The target is a UPF0033 domain-containing protein from Rhodobacterales, possibly one domain of a longer chain. The site combines a helical patch with neighboring strands, and the binder is a 122-residue nanobody.

Target sequence: MDTDAYDPGIPPDLVIDTRGLLCPLPVLRARKALKALEPGAILEMSADDPAARIDVPHFCTEQGHVLLSLREDGADLVFRLRKGG

Starting nanobody: EVQLVESGGGLVQPGGSLTLSCAASGFTFSDYVMAWYRQAPGKKRELVAGILTDGGTRYADSVKGRFTISRDNAKNSVYLQMNSLRAEDTAVYYCAAITSPTKEWVPFEEYWGQGTLVTVSS

This is the structural model for those sequences.
């Protein structure tokens, strides 16, 4: 049995909304928000630029953060990521 | 088992061209975002290009106008056409597969190939 299910019981430590912003602004806003968090904290961010599907995973790889989960609702993308150390 | 196998690397002169290929198996290829990354010795792995499930593309600034990513879902393959190659393009190139989102929360998953070496030198 896959224990796979997204764990809905883990609330994020911070939520930001970057809808209406075009790349690179969503990841720059995420970078700024993450500066206020301790390593291991969870940021949830929303975006509606289709490029975020590539840019957010890349940002996590580049900056050493862990992209945990994602979903979409129409044009809206929502990501949860854990700040790296 | 998930496999990504890169090919097409080699030695090429500055100004030359190469086409990289990545053959995928073990997952539903059309459901994944595909990307090419590269890593030069002593440097961090960097994004080169990405292609969404609907065909939308994203390029690093350093390769725009020179490199083209494409995919063929019928062949479970992604390609990187590299033109006007420069010495700074020398690196191991990696194929990556990334889950596309759905209406439900899904865990982020990524898979990586073993890499193919591109050397640009006279």
């Amino acid at each position: 049995m896959d224990t796979d299910a997204y764990d809905p019981g883990i609330p994020p430590d911070l939520v930001i909304d970057t809808r209406g912003l075009l790349c690179p602004l969503p990841v720059l806003r995420a970078r700024k928000a993450l500066k206020a968090l301790e390593p291991g904290a969870i940021l949830e961010m929303s975006a509606d630029d289709p490029a975020a599907r590539i840019d957010v995973p890349h940002f996590c790889t580049e900056q050493g953060h862990v992209l945990l989960s994602l979903r979409e609702d129409g044009a809206d993308l929502v990501f949860r990521l854990r700040k790296g150390g | 088992e998930v496999q990504l196998v890169e090919s097409g690397g080699g030695l090429v002169q500055p100004g030359g061209s190469l086409t990289l290929s990545c053959a995928a198996s073990g997952f539903t290829f059309s459901d994944y975002v595909m990307a090419w990354y590269r890593q030069a010795p002593g440097k961090k792995r960097e994004l080169v290009a990405g292609i969404l499930t609907d065909g939308g593309t994203r390029y690093a600034d350093s390769v725009k106008g020179r490199f083209t990513i494409s995919r063929d879902n019928a062949k479970n393959s992604v390609y990187l056409q590299m033109n006007s190659l420069r010495a700074e393009d020398t690196a191991v190139y990696y194929c990556a597969a990334i889950t596309s989102p759905t209406k439900e929360w899904v865990p982020f998953e990524e898979y990586w190939g073993q890499g193919t070496l591109v050397t640009v030198s006279s």

All structures and binding effects here come from computation, not measurement. Residues are numbered sequentially along each chain, not by an antibody scheme. Each candidate makes one mutation in the working design, the best nanobody so far.

## Candidate 1: Pro101 to Asn

Pro101, in the binder's CDR3 loop, rests against the target's Leu70, Arg71 and Glu72. The bottom line on asparagine is poorer predicted binding. The variant cannot be placed reliably on the target, but the loop may miss the backbone restraint of proline's ring.

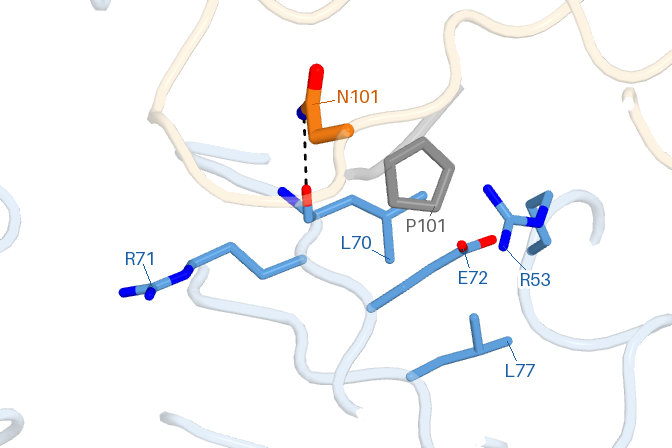
Pro101 to Asn, with the old side chain gray, the new one orange, and target Arg53, Leu70, Arg71, Glu72 and Leu77 blue. Here and below, any dashes link polar atoms that lie close in one sampled model; the text follows the consensus of the predictions, so the two can differ.

## Candidate 2: Trp105 to Tyr

Trp105 of CDR3 spreads across the target's strands, touching Glu44, Ser69 through Arg71, and Val78 through Arg80. The modelled effect of tyrosine is unfavorable for binding. No dependable complex emerges, though a single ring would presumably cover less of this broad surface.

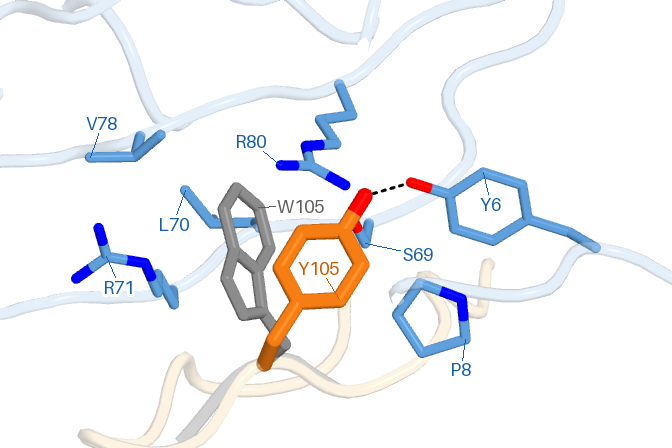
Trp105 to Tyr, with target residues including Ser69, Leu70, Arg71, Val78 and Arg80.

## Candidate 3: Leu52 to Phe

Leu52, in the binder's CDR2, meets Arg53 and Ile54 on the target's helical patch. With phenylalanine, the predicted consequence for complex formation is a gain, and the mutation joins the working design.

The ring touches the same two residues, perhaps covering their hydrocarbon portions more fully. Elsewhere, binder Thr99 gains contact with target Leu70, while binder Arg58 loses its packing against target Asp55.

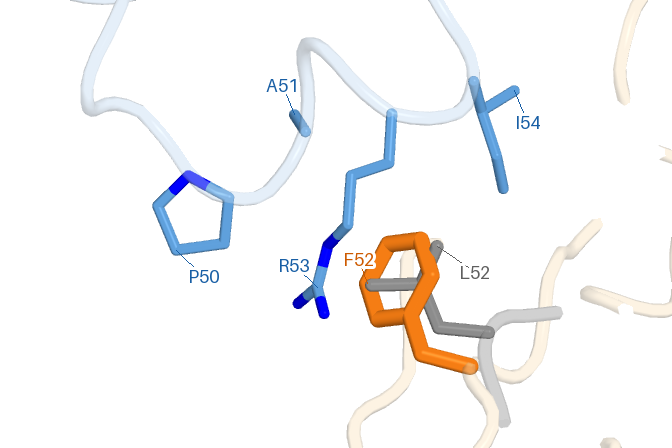
Leu52 to Phe beside target Pro50, Ala51, Arg53 and Ile54.

## Candidate 4: Pro101 to Gln

Binder Pro101 now touches target Arg53 as well as Leu70, Arg71 and Glu72. The computed outcome of glutamine for target engagement is a large loss. There is no trustworthy structure to inspect, but glutamine and asparagine together suggest that a polar amide poorly replaces a compact, nonpolar ring here.

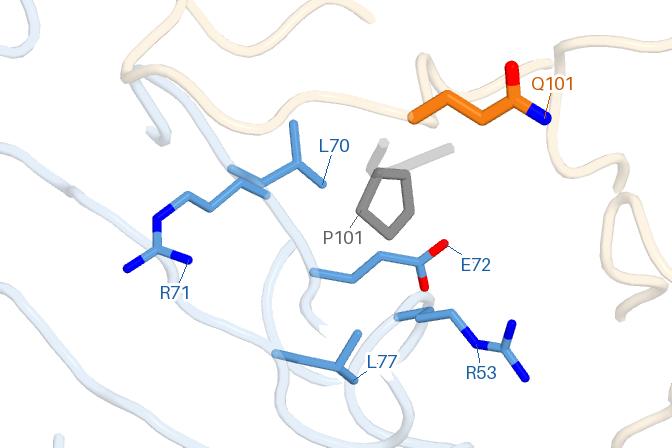
Pro101 to Gln, overlaid on the earlier design's pose, with target Arg53, Leu70, Arg71, Glu72 and Leu77.

## Candidate 5: Phe52 to His

The binder's new Phe52 lies against target Arg53 and Ile54. Calculations indicate that histidine strongly disfavors complex formation. Its contacts are uncertain. Histidine is aromatic too, but smaller and more polar, so nonpolar surface probably matters more than simply having a ring.

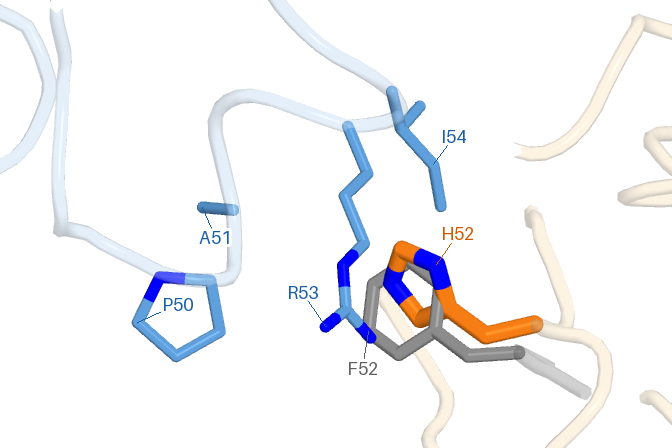
Phe52 to His near target Pro50, Ala51, Arg53 and Ile54.

## Candidate 6: Trp105 to Met

In the working design, Trp105 touches the target's Tyr6, Pro8, Ser69, Leu70, Arg71, Val78 and Arg80. Methionine gives much poorer predicted binding, with no settled placement. Hydrophobicity alone seems insufficient, since a thin, flexible chain cannot reproduce tryptophan's wide, rigid face.

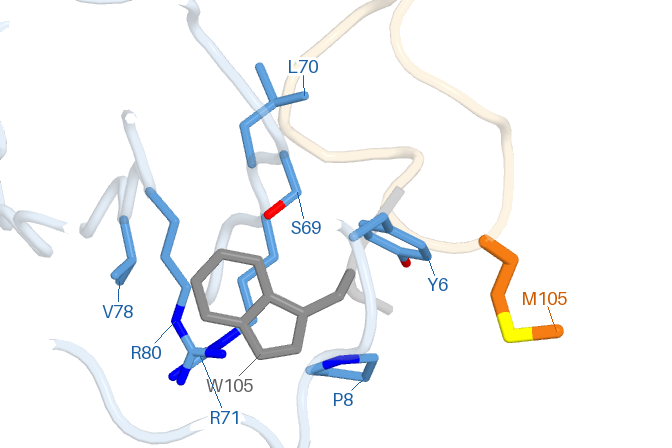
Trp105 to Met, overlaid on the earlier design's pose, with target residues including Tyr6, Arg71, Val78 and Arg80.

## Candidate 7: Phe52 to Ser

This mutation replaces the CDR2 ring covering target Arg53 and Ile54 with a short, hydroxyl-bearing side chain. The predicted effect on binding is unfavorable. Serine only grazes Arg53 and no longer reaches Ile54, so lost packing is the likely cause. The contacts do not explain why it costs less than histidine.

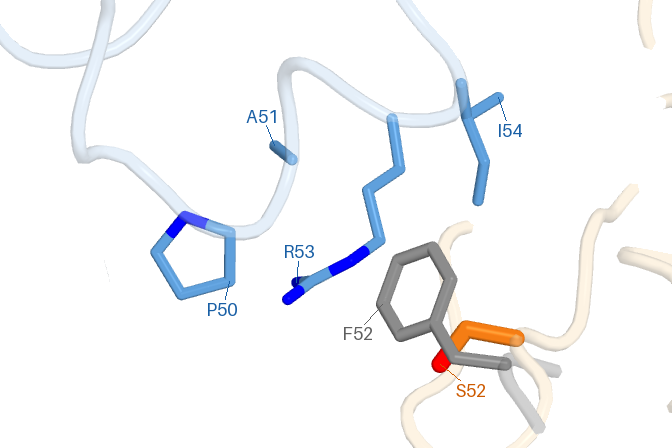
Phe52 to Ser beside target Pro50, Ala51, Arg53 and Ile54.

## Candidate 8: Val106 to Tyr

Val106 of CDR3 leans against target Leu70, and their backbones share a hydrogen bond. The modelled consequence of tyrosine is a large loss in complex formation, and the binding geometry is unresolved. Tyrosine has the same backbone groups, but its bulk may keep the two chains from pairing.

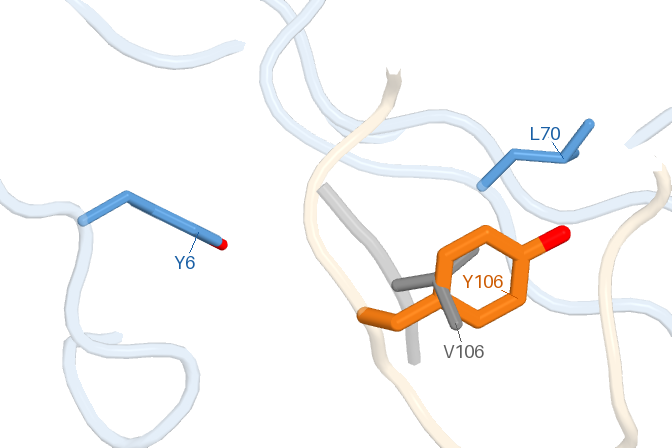
Val106 to Tyr with target Tyr6 and Leu70.

## Candidate 9: Val33 to Ile

Val33, in the binder's CDR1, touches target Ile54. The outcome of isoleucine for predicted engagement is a large improvement, and the mutation is carried forward.

Ile33 keeps that contact and also reaches target Arg53, although binder Val106 stops packing against target Leu70. Isoleucine adds one carbon while retaining valine's beta branch, the fork next to the backbone. It plausibly fills spare room beside the helix.

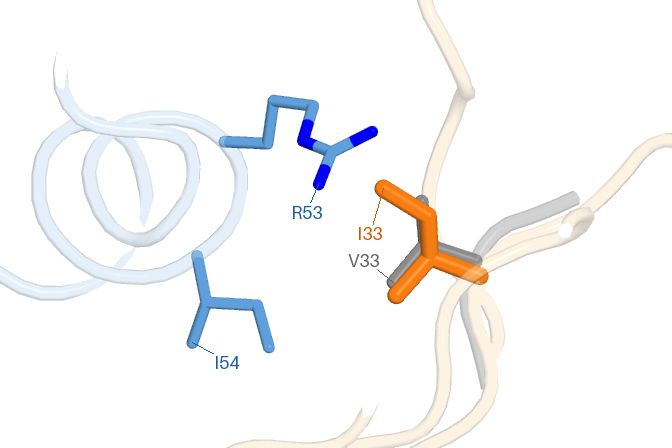
Val33 to Ile beside target Arg53 and Ile54.

## Candidate 10: Trp105 to Tyr, with Ile33

A mutation can behave differently in a new background. Binder Trp105 now contacts target Ser69, Leu70, Arg71, Val78 and Arg80. Calculations indicate that tyrosine strongly disfavors the complex. No reliable arrangement is found, suggesting that the change beside the helix cannot compensate for a smaller ring on the strands.

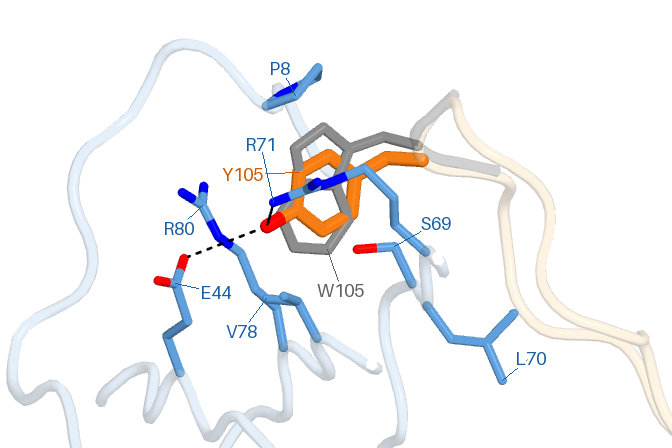
Trp105 to Tyr, with target residues including Glu44, Ser69, Arg71, Val78 and Arg80.

## Candidate 11: Ile98 to Leu

Ile98, near the start of CDR3, sits against target Ile54 and Pro57. The verdict on leucine is improved predicted binding, so it enters the working design.

Leu98 retains the contact with Ile54 but loses the one with Pro57, so the contacts alone do not explain the gain. The two side chains are isomers, and moving the branch outward may allow a more relaxed fit.

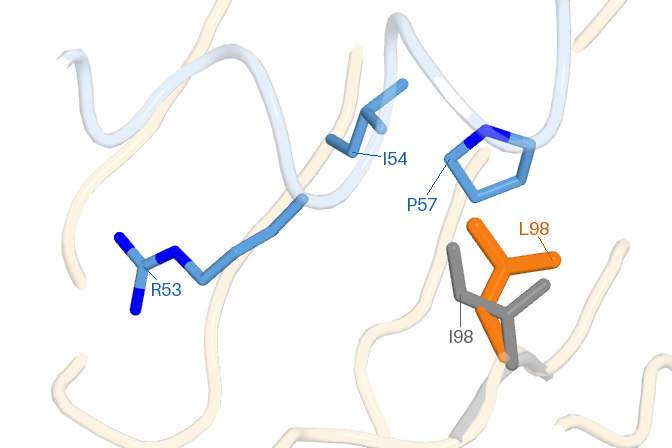
Ile98 to Leu with target Arg53, Ile54 and Pro57.

## Candidate 12: Trp105 to Tyr, with Leu98

Binder Trp105 now covers target Tyr6, Ser69, Leu70, Arg71, Val78 and Arg80. The computed effect of tyrosine is strongly unfavorable for binding.

This time the contacts can be read. Tyr105 keeps all those partners except Tyr6 and forms hydrogen bonds to target Glu44 and Arg71. Such bonds replace ones made with water and often yield little net benefit, apparently too little here to offset the smaller ring.

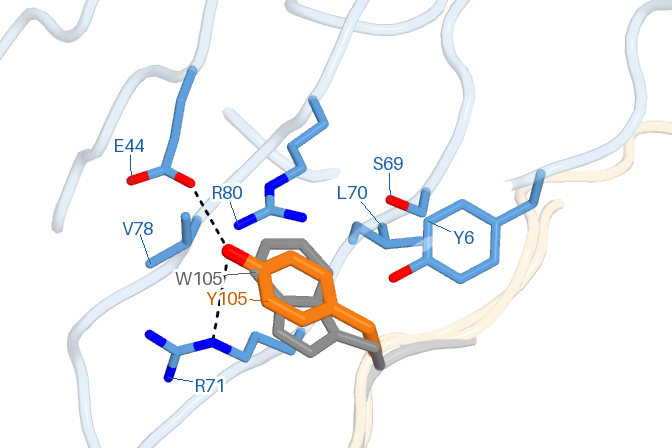
Trp105 to Tyr, with target residues including Tyr6, Glu44, Arg71, Val78 and Arg80.

## Candidate 13: Phe108 to Thr

Phe108 of CDR3 nestles against target Pro57, Leu67 and Leu70, while its backbone hydrogen-bonds to that of target Leu68. The predicted consequence of threonine is a large loss in complex formation, with no convincing bound structure. A short, polar side chain probably cannot bridge helix and strand as the ring does.

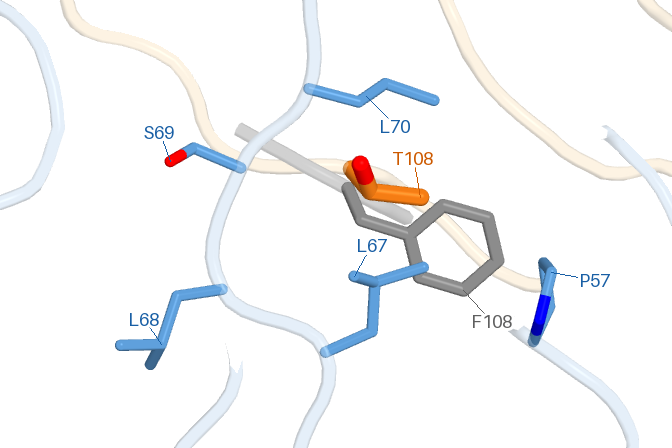
Phe108 to Thr, overlaid on the earlier design's pose, with target Pro57 and Leu67 through Leu70.

## Candidate 14: Val106 to Thr

Binder Val106 now engages target Leu70 through their backbone hydrogen bond alone. The outcome of threonine is essentially no change in modelled engagement, and the working design keeps valine. The bond persists in the variant. Threonine is more polar but has nearly valine's shape, which suggests that shape matters more here.

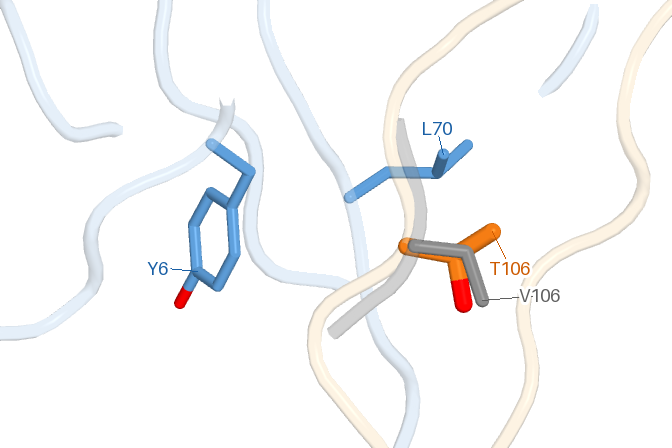
Val106 to Thr with target Tyr6 and Leu70.

## Candidate 15: Val106 to Leu

The same binder valine, backbone-bonded to target Leu70, becomes a longer nonpolar residue. Calculations indicate that leucine strongly disfavors complex formation, and its placement is uncertain. Valine and threonine are beta-branched, unlike leucine and tyrosine, so a compact fork may support the extended backbone needed for pairing.

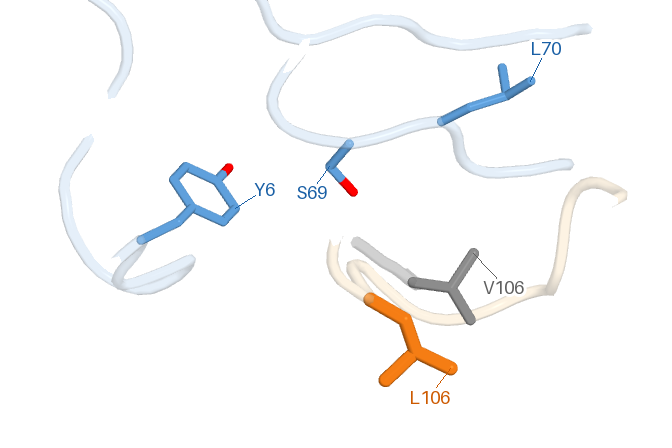
Val106 to Leu with target Tyr6, Ser69 and Leu70.

## Candidate 16: Glu104 to Thr

Glu104 of CDR3 only brushes target Leu70 and Arg71. Threonine leaves predicted binding about the same, and glutamate stays. The new side chain is equally peripheral, implying that the negative charge contributes little despite the nearby arginine.

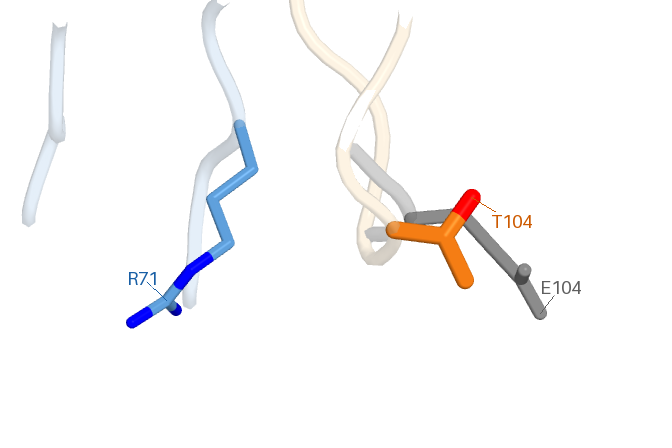
Glu104 to Thr near target Arg71.

## Candidate 17: Gly50 to Phe

Gly50, in the binder's CDR2, has no side chain and makes only marginal contact with target Ile54. The modelled effect of phenylalanine is strongly unfavorable for binding.

The ring reaches target Ala51 and Ile54, and binder Trp105 picks up target Glu44. However, the binder's Tyr37, Phe52 and Arg58 lose their packing against target His58, Ile54 and Ala51, respectively. The added bulk appears to displace established contacts.

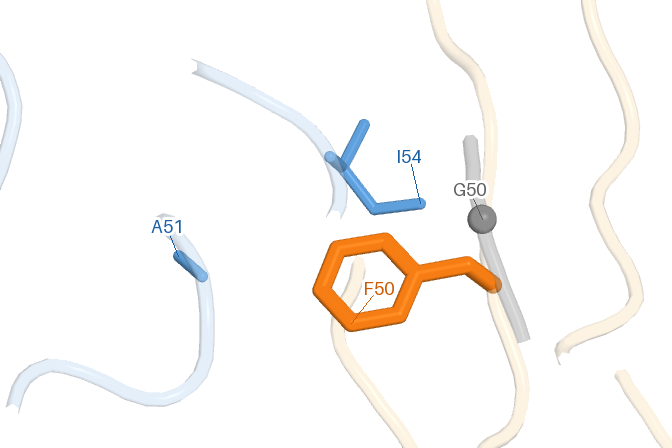
Gly50 to Phe beside target Ala51 and Ile54.

## What the predictions favor

The best design in the series is candidate 11, which combines Val33 to Ile, Leu52 to Phe and Ile98 to Leu. Its predicted binding is far better than the starting nanobody's, and its interface is modelled with confidence.

Final nanobody: EVQLVESGGGLVQPGGSLTLSCAASGFTFSDYIMAWYRQAPGKKRELVAGIFTDGGTRYADSVKGRFTISRDNAKNSVYLQMNSLRAEDTAVYYCAALTSPTKEWVPFEEYWGQGTLVTVSS

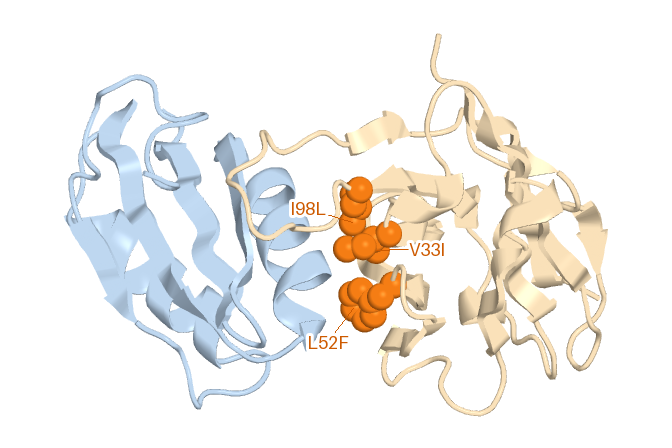
The final complex, with the target pale blue, the binder pale orange, and side chains that differ from the start as orange spheres.

On the helical patch, the predictions favor closely fitted nonpolar side chains around target Ile54: the binder's Ile33, Leu47, Phe52 and Leu98, with Ile33 and Phe52 also covering target Arg53. Binder Tyr37 touches target His58 and binder Arg58 forms a salt bridge with target Asp55, though neither position is varied here.

Along the strands, they favor a CDR3 whose Thr102, Val106 and Phe108 pair backbones with target Glu72, Leu70 and Leu68, respectively. This loop fares best with rigid proline at 101, broad tryptophan at 105, a small beta-branched residue at 106 and phenylalanine's ring at 108. Position 104 accepts glutamate or threonine.

The predictions argue against polar replacements at binder positions 52 and 101, smaller side chains at 105 and 108, and added bulk at 50 and 106. A new hydrogen bond or contact should always be weighed against the packing given up to make it.